Engineer: An arginine sits beside a tryptophan on a strand of our target, the MobA-like NTP transferase domain-containing protein from a Euryarchaeota archaeon. A 63-residue minibinder is modelled against that site.

The target is MNCGEPMQAIVLAGGKSTRMGRDKSLMEVNGRSLIRITLERLIETGHSKIVVYSADKSQTSRQADSIGNISGRITWRQDPSPYNGVIESLRHAMMNEEFDSDRPLQISPVDTPDLNPDIYAKLRRSLLPNVDVVVPISSVIHPLHALVRITPFLEALDTLGGPIASQIKSMRWRGIQTKDHYLRNLNSPADV

The starting binder is NSEDEIEIEALKYSLSQIADRYADVDEDSEEGKRLYAEYDRDLKRLEELVGGRPFLNWESKKN

This is the structural model for those sequences.
């Protein structure tokens, strides 16, 4: 039974988060930036190693300023390929960041302010023997909230193999049903 | 078709049902420990029948 070990997460906060002419990670809901909401949720649910991938140092600085005193608990990194797709970013993180390959890795974006934090424990309980990837499902699959076993996930990912959701479905994966409401994405100021 | 194929499908279903229940319980409880043991037993039997590591991919059921 695997319990009590510190949990680890990668937050994808660069690239597409700025596509709409604003840094989505800095948009606020009730006075907190989306990245702050995301990071507080991960910290409060026991993720002690959190790596944030930003597009560049300027974005990192703005994101760190937006979260104040918890910034010191975050490992900040600039994604070396911020616009080459999420698969390249994830492969780089799993190959080059100091994650423990014997423990699962929680993936997180910055655009889901309503996510129920209980999802993380449910994903961990669902990562049973012979399962390599667990992902929330509502009306659609949510691959950027997946919990993965690093070694088999990294071995199966193919930067030339198509969308990440399709690749996950060809792995030893499990879908966890949840409500659309919890996974609502904020993609522009109009969505607020 | 064969008895092995019938058992394989029954084990896949059993594993899915156990996993759904396990996701909703405290893993350190007596029920959690029992469910994990049942999952492990059924998985080992499935491994015997398919001759290696089975390929399982499924969605949990709603509830």
């Amino acid at each position: 039974m695997n319990c009590g070990e510190p949990m680890q997460a990668i937050v994808l906060a660069g690239g597409k988060s700025t596509r709409m002419g604003r840094d989505k990670s800095l948009m606020e809901v009730n006075g907190r930036s989306l990245i702050r909401i995301t990071l507080e949720r991960l910290i409060e649910t026991g993720h002690s190693k959190i790596v944030v991938y930003s597009a560049d140092k300027s974005q990192t600085s703005r994101q760190a300023d937006s979260i104040g005193n918890i910034s010191g608990r975050i490992t900040w990194r600039q994604d070396p390929s911020p616009y080459n797709g999420v698969i390249e970013s994830l492969r780089h993180a799993m190959m080059n960041e100091e994650f423990d390959s014997d423990r699962p890795l929680q993936i997180s974006p910055v655009d889901t302010p309503d996510l129920n934090p209980d999802i993380y424990a449910k994903l961990r309980r669902s990562l049973l023997p012979n399962v390599d990837v667990v992902v929330p499902i509502s009306s659609v699959i949510h691959p950027l909230h997946a919990l993965v076993r690093i070694t088999p996930f990294l071995e199966a990912l193919d930067t030339l193999g198509g969308p990440i959701a399709s690749q996950i479905k060809s792995m030893r994966w499990r879908g966890i049903q949840t409500k659309d409401h919890y996974l609502r994405n904020l993609n522009s100021p109009a969505d607020v | 078709n064969s008895e092995d194929e019938i058992e394989i499908e029954a084990l896949k279903y059993s594993l899915s049902q156990i996993a759904d229940r396990y996701a909703d319980v405290d893993e350190d409880s007596e029920e959690g420990k029992r469910l994990y043991a049942e999952y492990d037993r059924d998985l080992k039997r499935l491994e015997e029948l398919v001759g290696g590591r089975p390929f399982l991919n499924w969605e949990s059921k709603k509830n």

Analyst: That arginine is R174, and every residue numbered above 100 is likewise the target's. All structures and binding effects here come from computation rather than measurement. Each candidate is compared with its parent, the best design so far.

Engineer: Binder L43 rests on P129 and N130, L56 grazes N130 and M171 through W173, and K61 brushes Q177. Do L43->N, L56->Q and K61->Y tighten or loosen binding?

Analyst: Neither; predicted binding is about the same, so the parent stays. Binder N43 and E47 gain hydrogen bonds to N130, while P54 loses its backbone bonds to N130 and R172. These may cancel out.

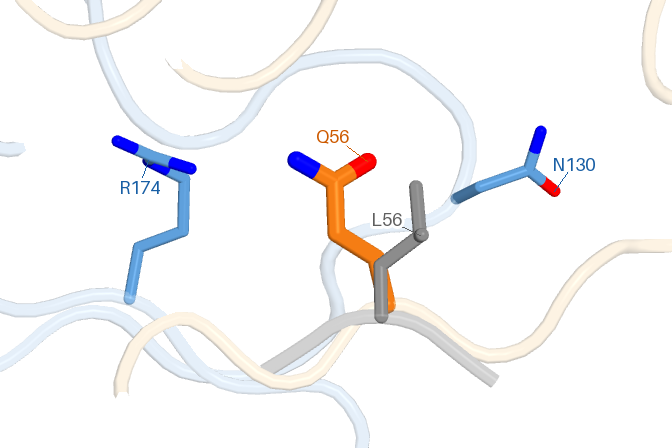
Binder L56->Q, old side chain gray and new orange, with target N130 and R174 in blue. Here and below, any dashes link polar atoms that lie close in one sampled model; the text follows the consensus of the predictions, so the two can differ.

Engineer: Should I expect a boost from K33->L, Y39->I and L56->W? Binder K33 has no steady contact and L56 only light ones, while Y39 lies against L128 and P129, hydrogen-bonding to the latter's backbone.

Analyst: No, expect a steep decline, with no reliable pose. Isoleucine lacks tyrosine's hydroxyl and ring, which may contribute.

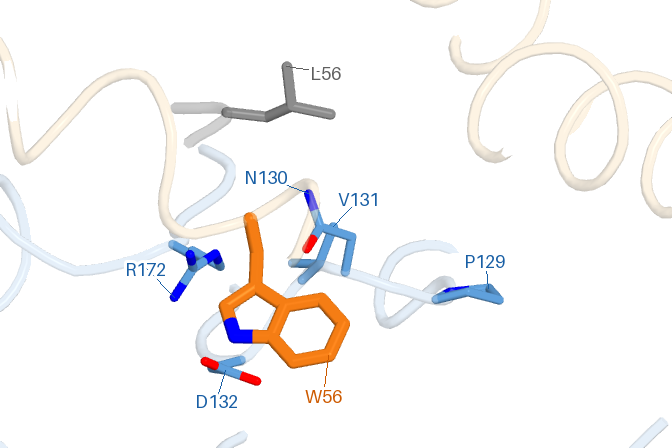
Binder L56->W with target N130, D132 and R172.

Engineer: Binder Y36 covers L128 and P129. W58 leans on R174 and pairs its backbone with W173 and G175, while E59 touches I137 and hydrogen-bonds to Q177. Would Y36->L, W58->L and E59->M help engagement?

Analyst: No, they should hinder it. The pose is too uncertain for contacts to explain why.

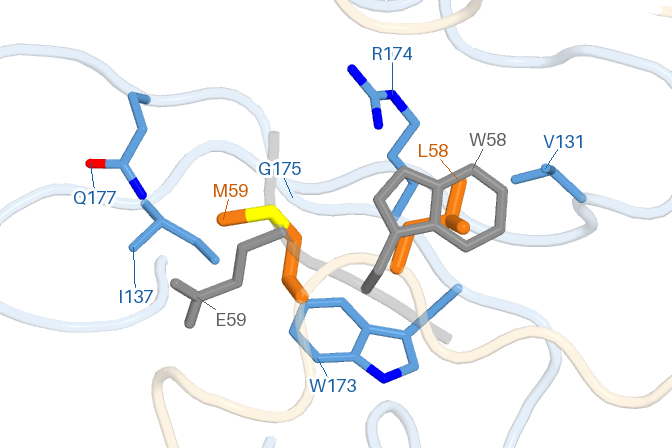
Binder W58->L and E59->M with target I137, R174 and Q177.

Engineer: Binder A23 touches K122 and makes a backbone hydrogen bond to R125. What is the expected effect of A23->H with E59->D, which shortens the side chain reaching I137 and Q177?

Analyst: They are expected to diminish binding. With no dependable pose, crowding by histidine and lost reach are only guesses.

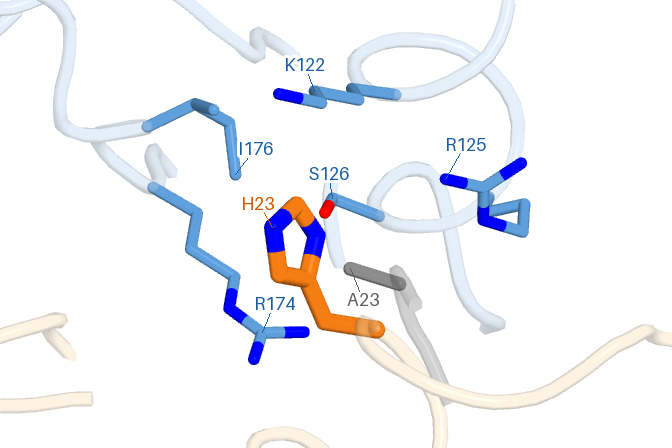
Binder A23->H with target K122 and R125.

Engineer: Binder A19 sits against R174, and F55 against S170, M171 and R172. Is binding tighter or looser with A19->W and F55->L?

Analyst: Much looser, the prediction says, and placement is uncertain. Tryptophan may not fit, or leucine may cover the target loop poorly.

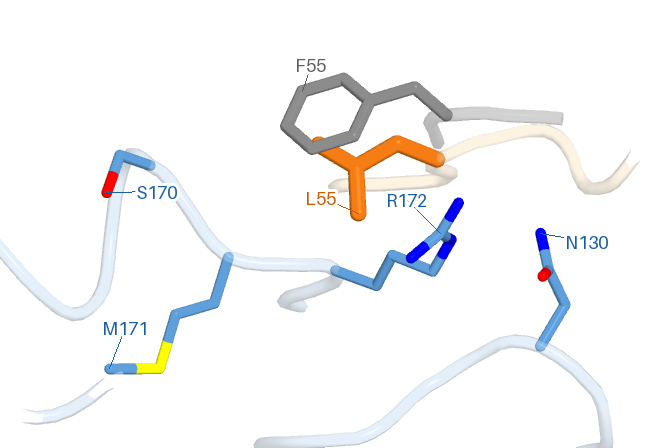
Binder F55->L with target S170, M171 and R172.

Engineer: Should E27->L, K33->Q and L43->Q boost binding? Binder E27 skims target N2 and R125, K33 has no regular partner, and L43 meets P129 and N130.

Analyst: No, expect a large decline. No clear pose emerges, though losing leucine's nonpolar contact with P129 could contribute.

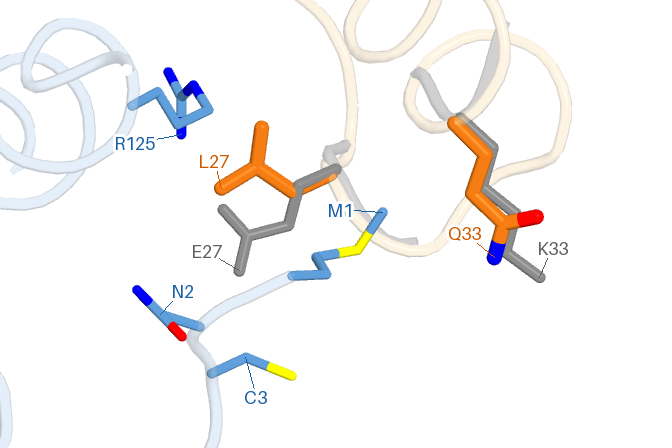
Binder E27->L and K33->Q with target N2 and R125.

Engineer: Would S16->N, W58->S and E59->V help engagement? Binder S16 hardly reaches R174, W58 lies on it, and E59 meets I137 and Q177.

Analyst: Yes, they should help greatly, and this candidate becomes the parent. N16 and S58 both hydrogen-bond to R174, the backbone pairing at 58 survives, and V59 nestles against I137, W173 and Q177. Small polar partners plausibly suit the arginine, and valine favors strands, but no mutation can be credited alone.

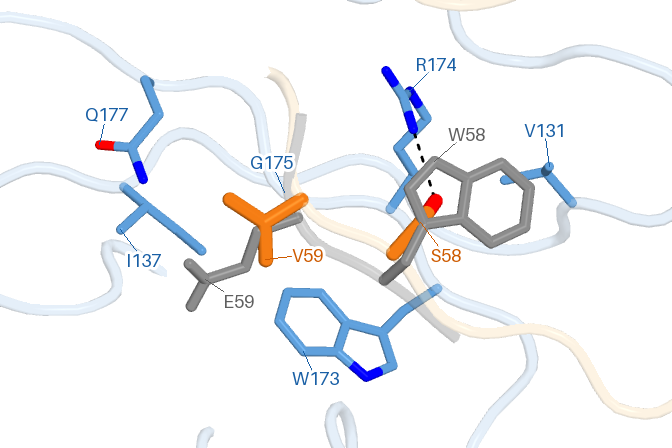
Binder W58->S and E59->V with target I137, W173, R174 and Q177.

Engineer: What effect is expected from A19->Y and Y22->Q? Binder A19 touches R174, and Y22 rests on R125 and L128.

Analyst: Sharply diminished binding is expected, without a trustworthy pose. Both large rings tried at 19 accompany declines, suggesting limited room, though removing the ring at 22 could also be responsible.

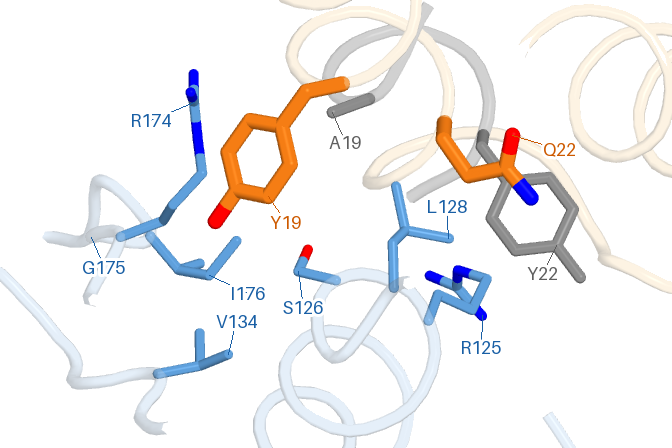
Binder A19->Y and Y22->Q with target R125, L128 and R174.

Engineer: Binder N16 hydrogen-bonds to R174, Y36 covers L128 and P129, and P54 makes backbone bonds to N130 and R172. Do N16->Y, Y36->V and P54->Y tighten or loosen binding?

Analyst: They are predicted to loosen it greatly. The new contacts are unresolved, but the mutations could disturb separate patches at once.

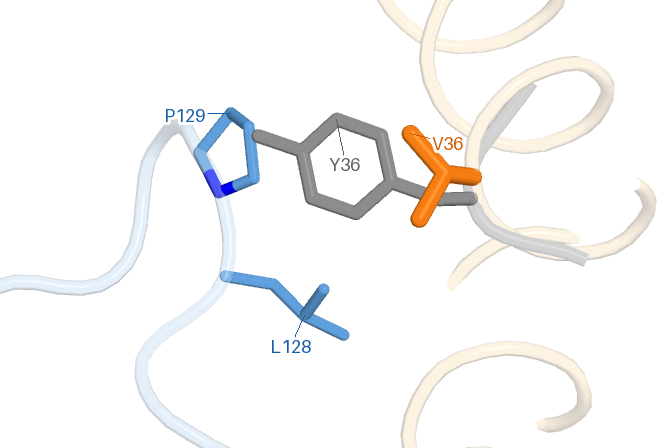
Binder Y36->V with target L128 and P129.

Engineer: Should I expect a boost from Y36->I and P54->L, replacing those same partners of L128, P129, N130 and R172?

Analyst: No, expect a large decline, again with no settled pose. Isoleucine may not match tyrosine's broad face, or the binder loop may need proline's rigidity.

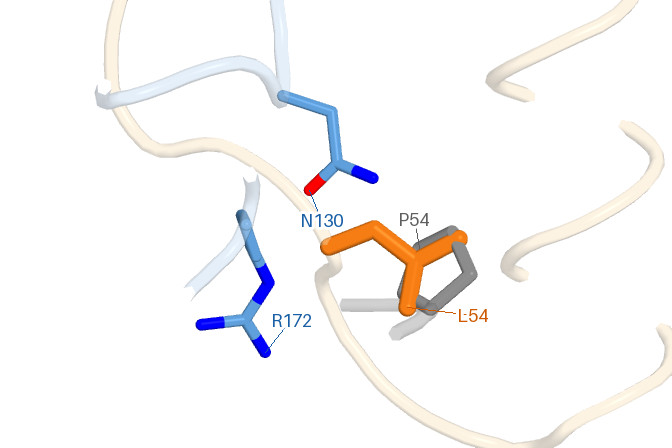
Binder P54->L with target N130 and R172.

Engineer: Binder D20 forms a salt bridge with R174, K61 brushes Q177, and K62 rests against it. Would D20->Y, K61->Q and K62->L help engagement?

Analyst: No, they should hinder it. Q61 reaches W173, but Y20 only grazes R174, L62 has no steady contact, and binder S58 loses its bonds to W173 and R174. Removing the arginine's charge partner is a likely cost.

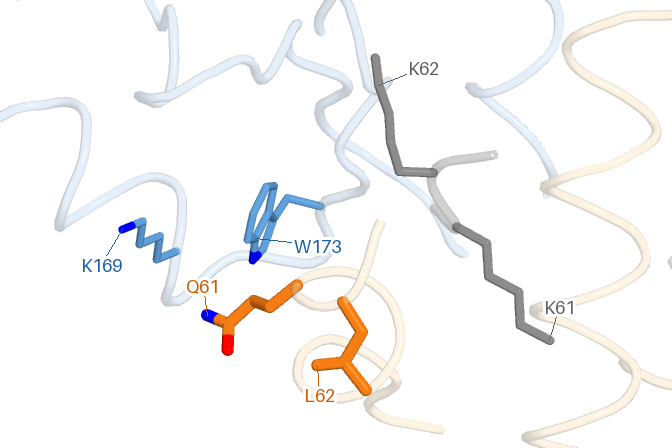
Binder K61->Q and K62->L with target K169 and W173.

Engineer: What is the expected effect of L43->N and L56->H? Binder L43 meets P129 and N130, while L56 skims N130, R172 and W173.

Analyst: Binding is expected to diminish. N43 hydrogen-bonds to N130, but H56 finds no steady partner, and binder R53 loses its bonds to N130, D132 and R172. Both candidates containing N43 lose other bonds to N130, so it may compete with the binder's own loop.

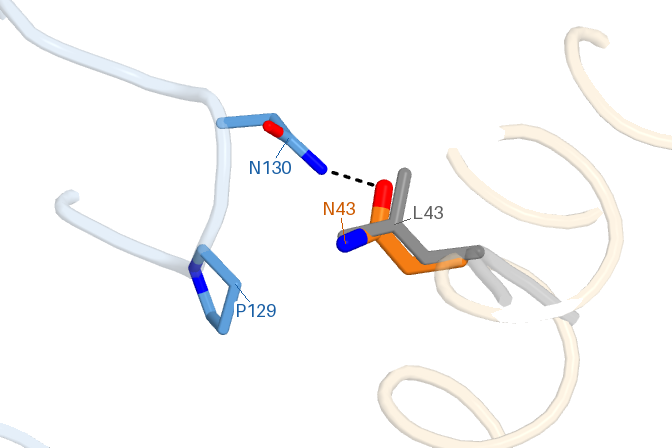
Binder L43->N with target P129 and N130.

Engineer: Binder R53 forms a salt bridge with D132 and hydrogen-bonds to N130 and R172. S58 bonds to W173, R174 and G175, and K62 touches Q177. Is binding tighter or looser with R53->L, S58->Y and K62->Q?

Analyst: Looser, as modelled. L53 still touches N130 and R172, but the salt bridge is gone. Y58 leans on R174 and keeps only its bond to G175, while Q62 scarcely reaches Q177. Packing apparently cannot replace these polar links.

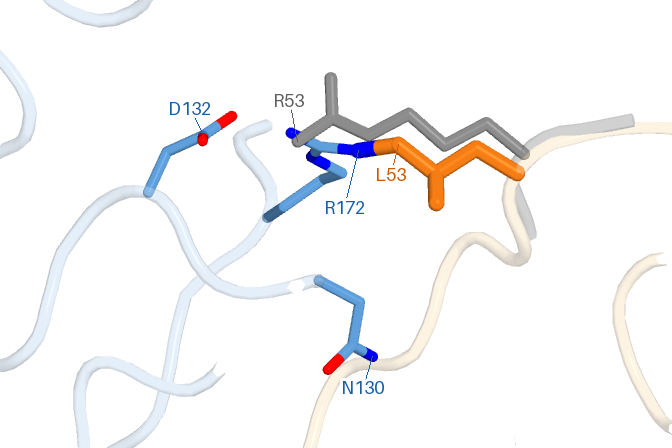
Binder R53->L with target N130, D132 and R172.

Engineer: Should V25->I and N57->A boost binding? Binder V25 makes a backbone hydrogen bond to R125, and N57 lies against W173.

Analyst: Yes, a boost is predicted, and this becomes the parent. Both contacts persist, while binder V59 slips off W173, so the contacts don't explain the gain.

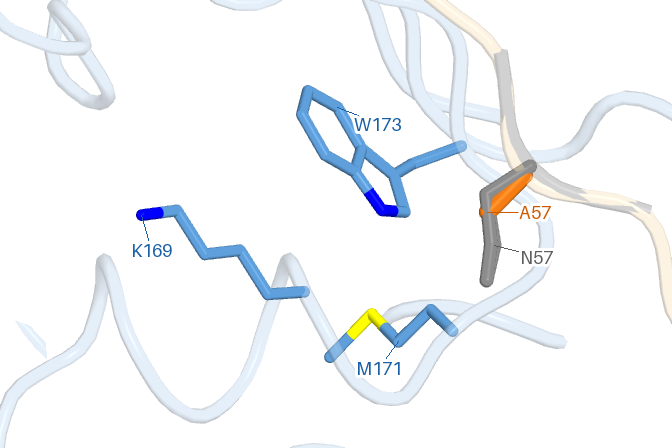
Binder N57->A with target M171 and W173.

Engineer: Would I25->E and R53->P help engagement? Binder I25 has that backbone bond to R125, and R53 holds N130, D132 and R172.

Analyst: No, they should hinder it. E25 keeps the bond and binder L56 gains backbone pairing with W173, but P53 merely brushes N130 and R172. As with leucine there, losing the salt bridge and hydrogen bonds probably matters.

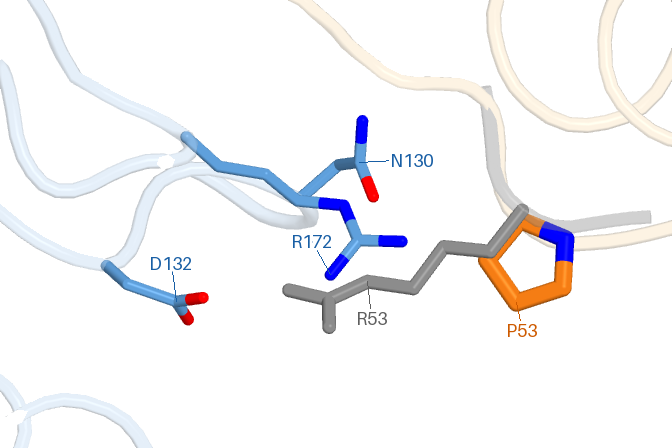
Binder R53->P with target N130, D132 and R172.

Engineer: Which design comes out best overall?

Analyst: The one carrying S16->N, V25->I, N57->A, W58->S and E59->V, predicted to bind far better than the start, with a confidently modelled interface: NSEDEIEIEALKYSLNQIADRYADIDEDSEEGKRLYAEYDRDLKRLEELVGGRPFLASVSKKN

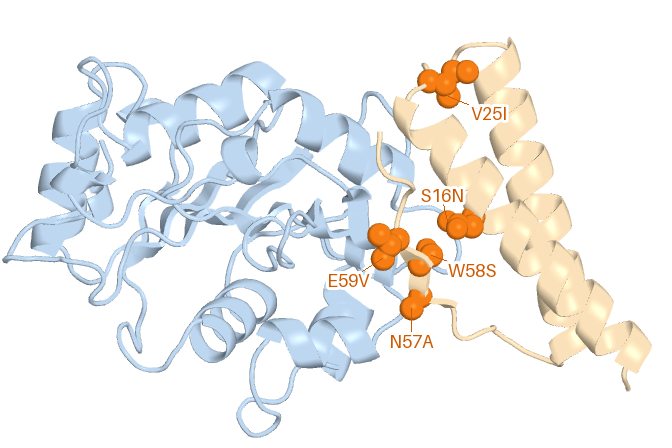
The final complex, target pale blue and binder pale orange, with side chains that differ from the start as orange spheres.

Engineer: What does this target want from a binder?

Analyst: The predictions favor polar partners around target R174: an acid at binder position 20 and compact hydrogen-bonding residues at 16 and 58, with a small alanine at 19. They also favor backbone pairing along W173 to G175, with binder A57, S58 and V59 lining that strand.

Elsewhere, the favored binder keeps tyrosines at 22, 36 and 39 over the L128 and P129 patch, with L43 alongside. Its D24 pairs with K122, I25 makes a backbone bond to R125, and R53, P54 and F55 hold the loops around N130 and R172.

The predictions argue against large rings at 19, aliphatic replacements for Y36, and giving up the salt bridges at 20 or 53. Every candidate combines mutations, so each single-position preference remains an inference.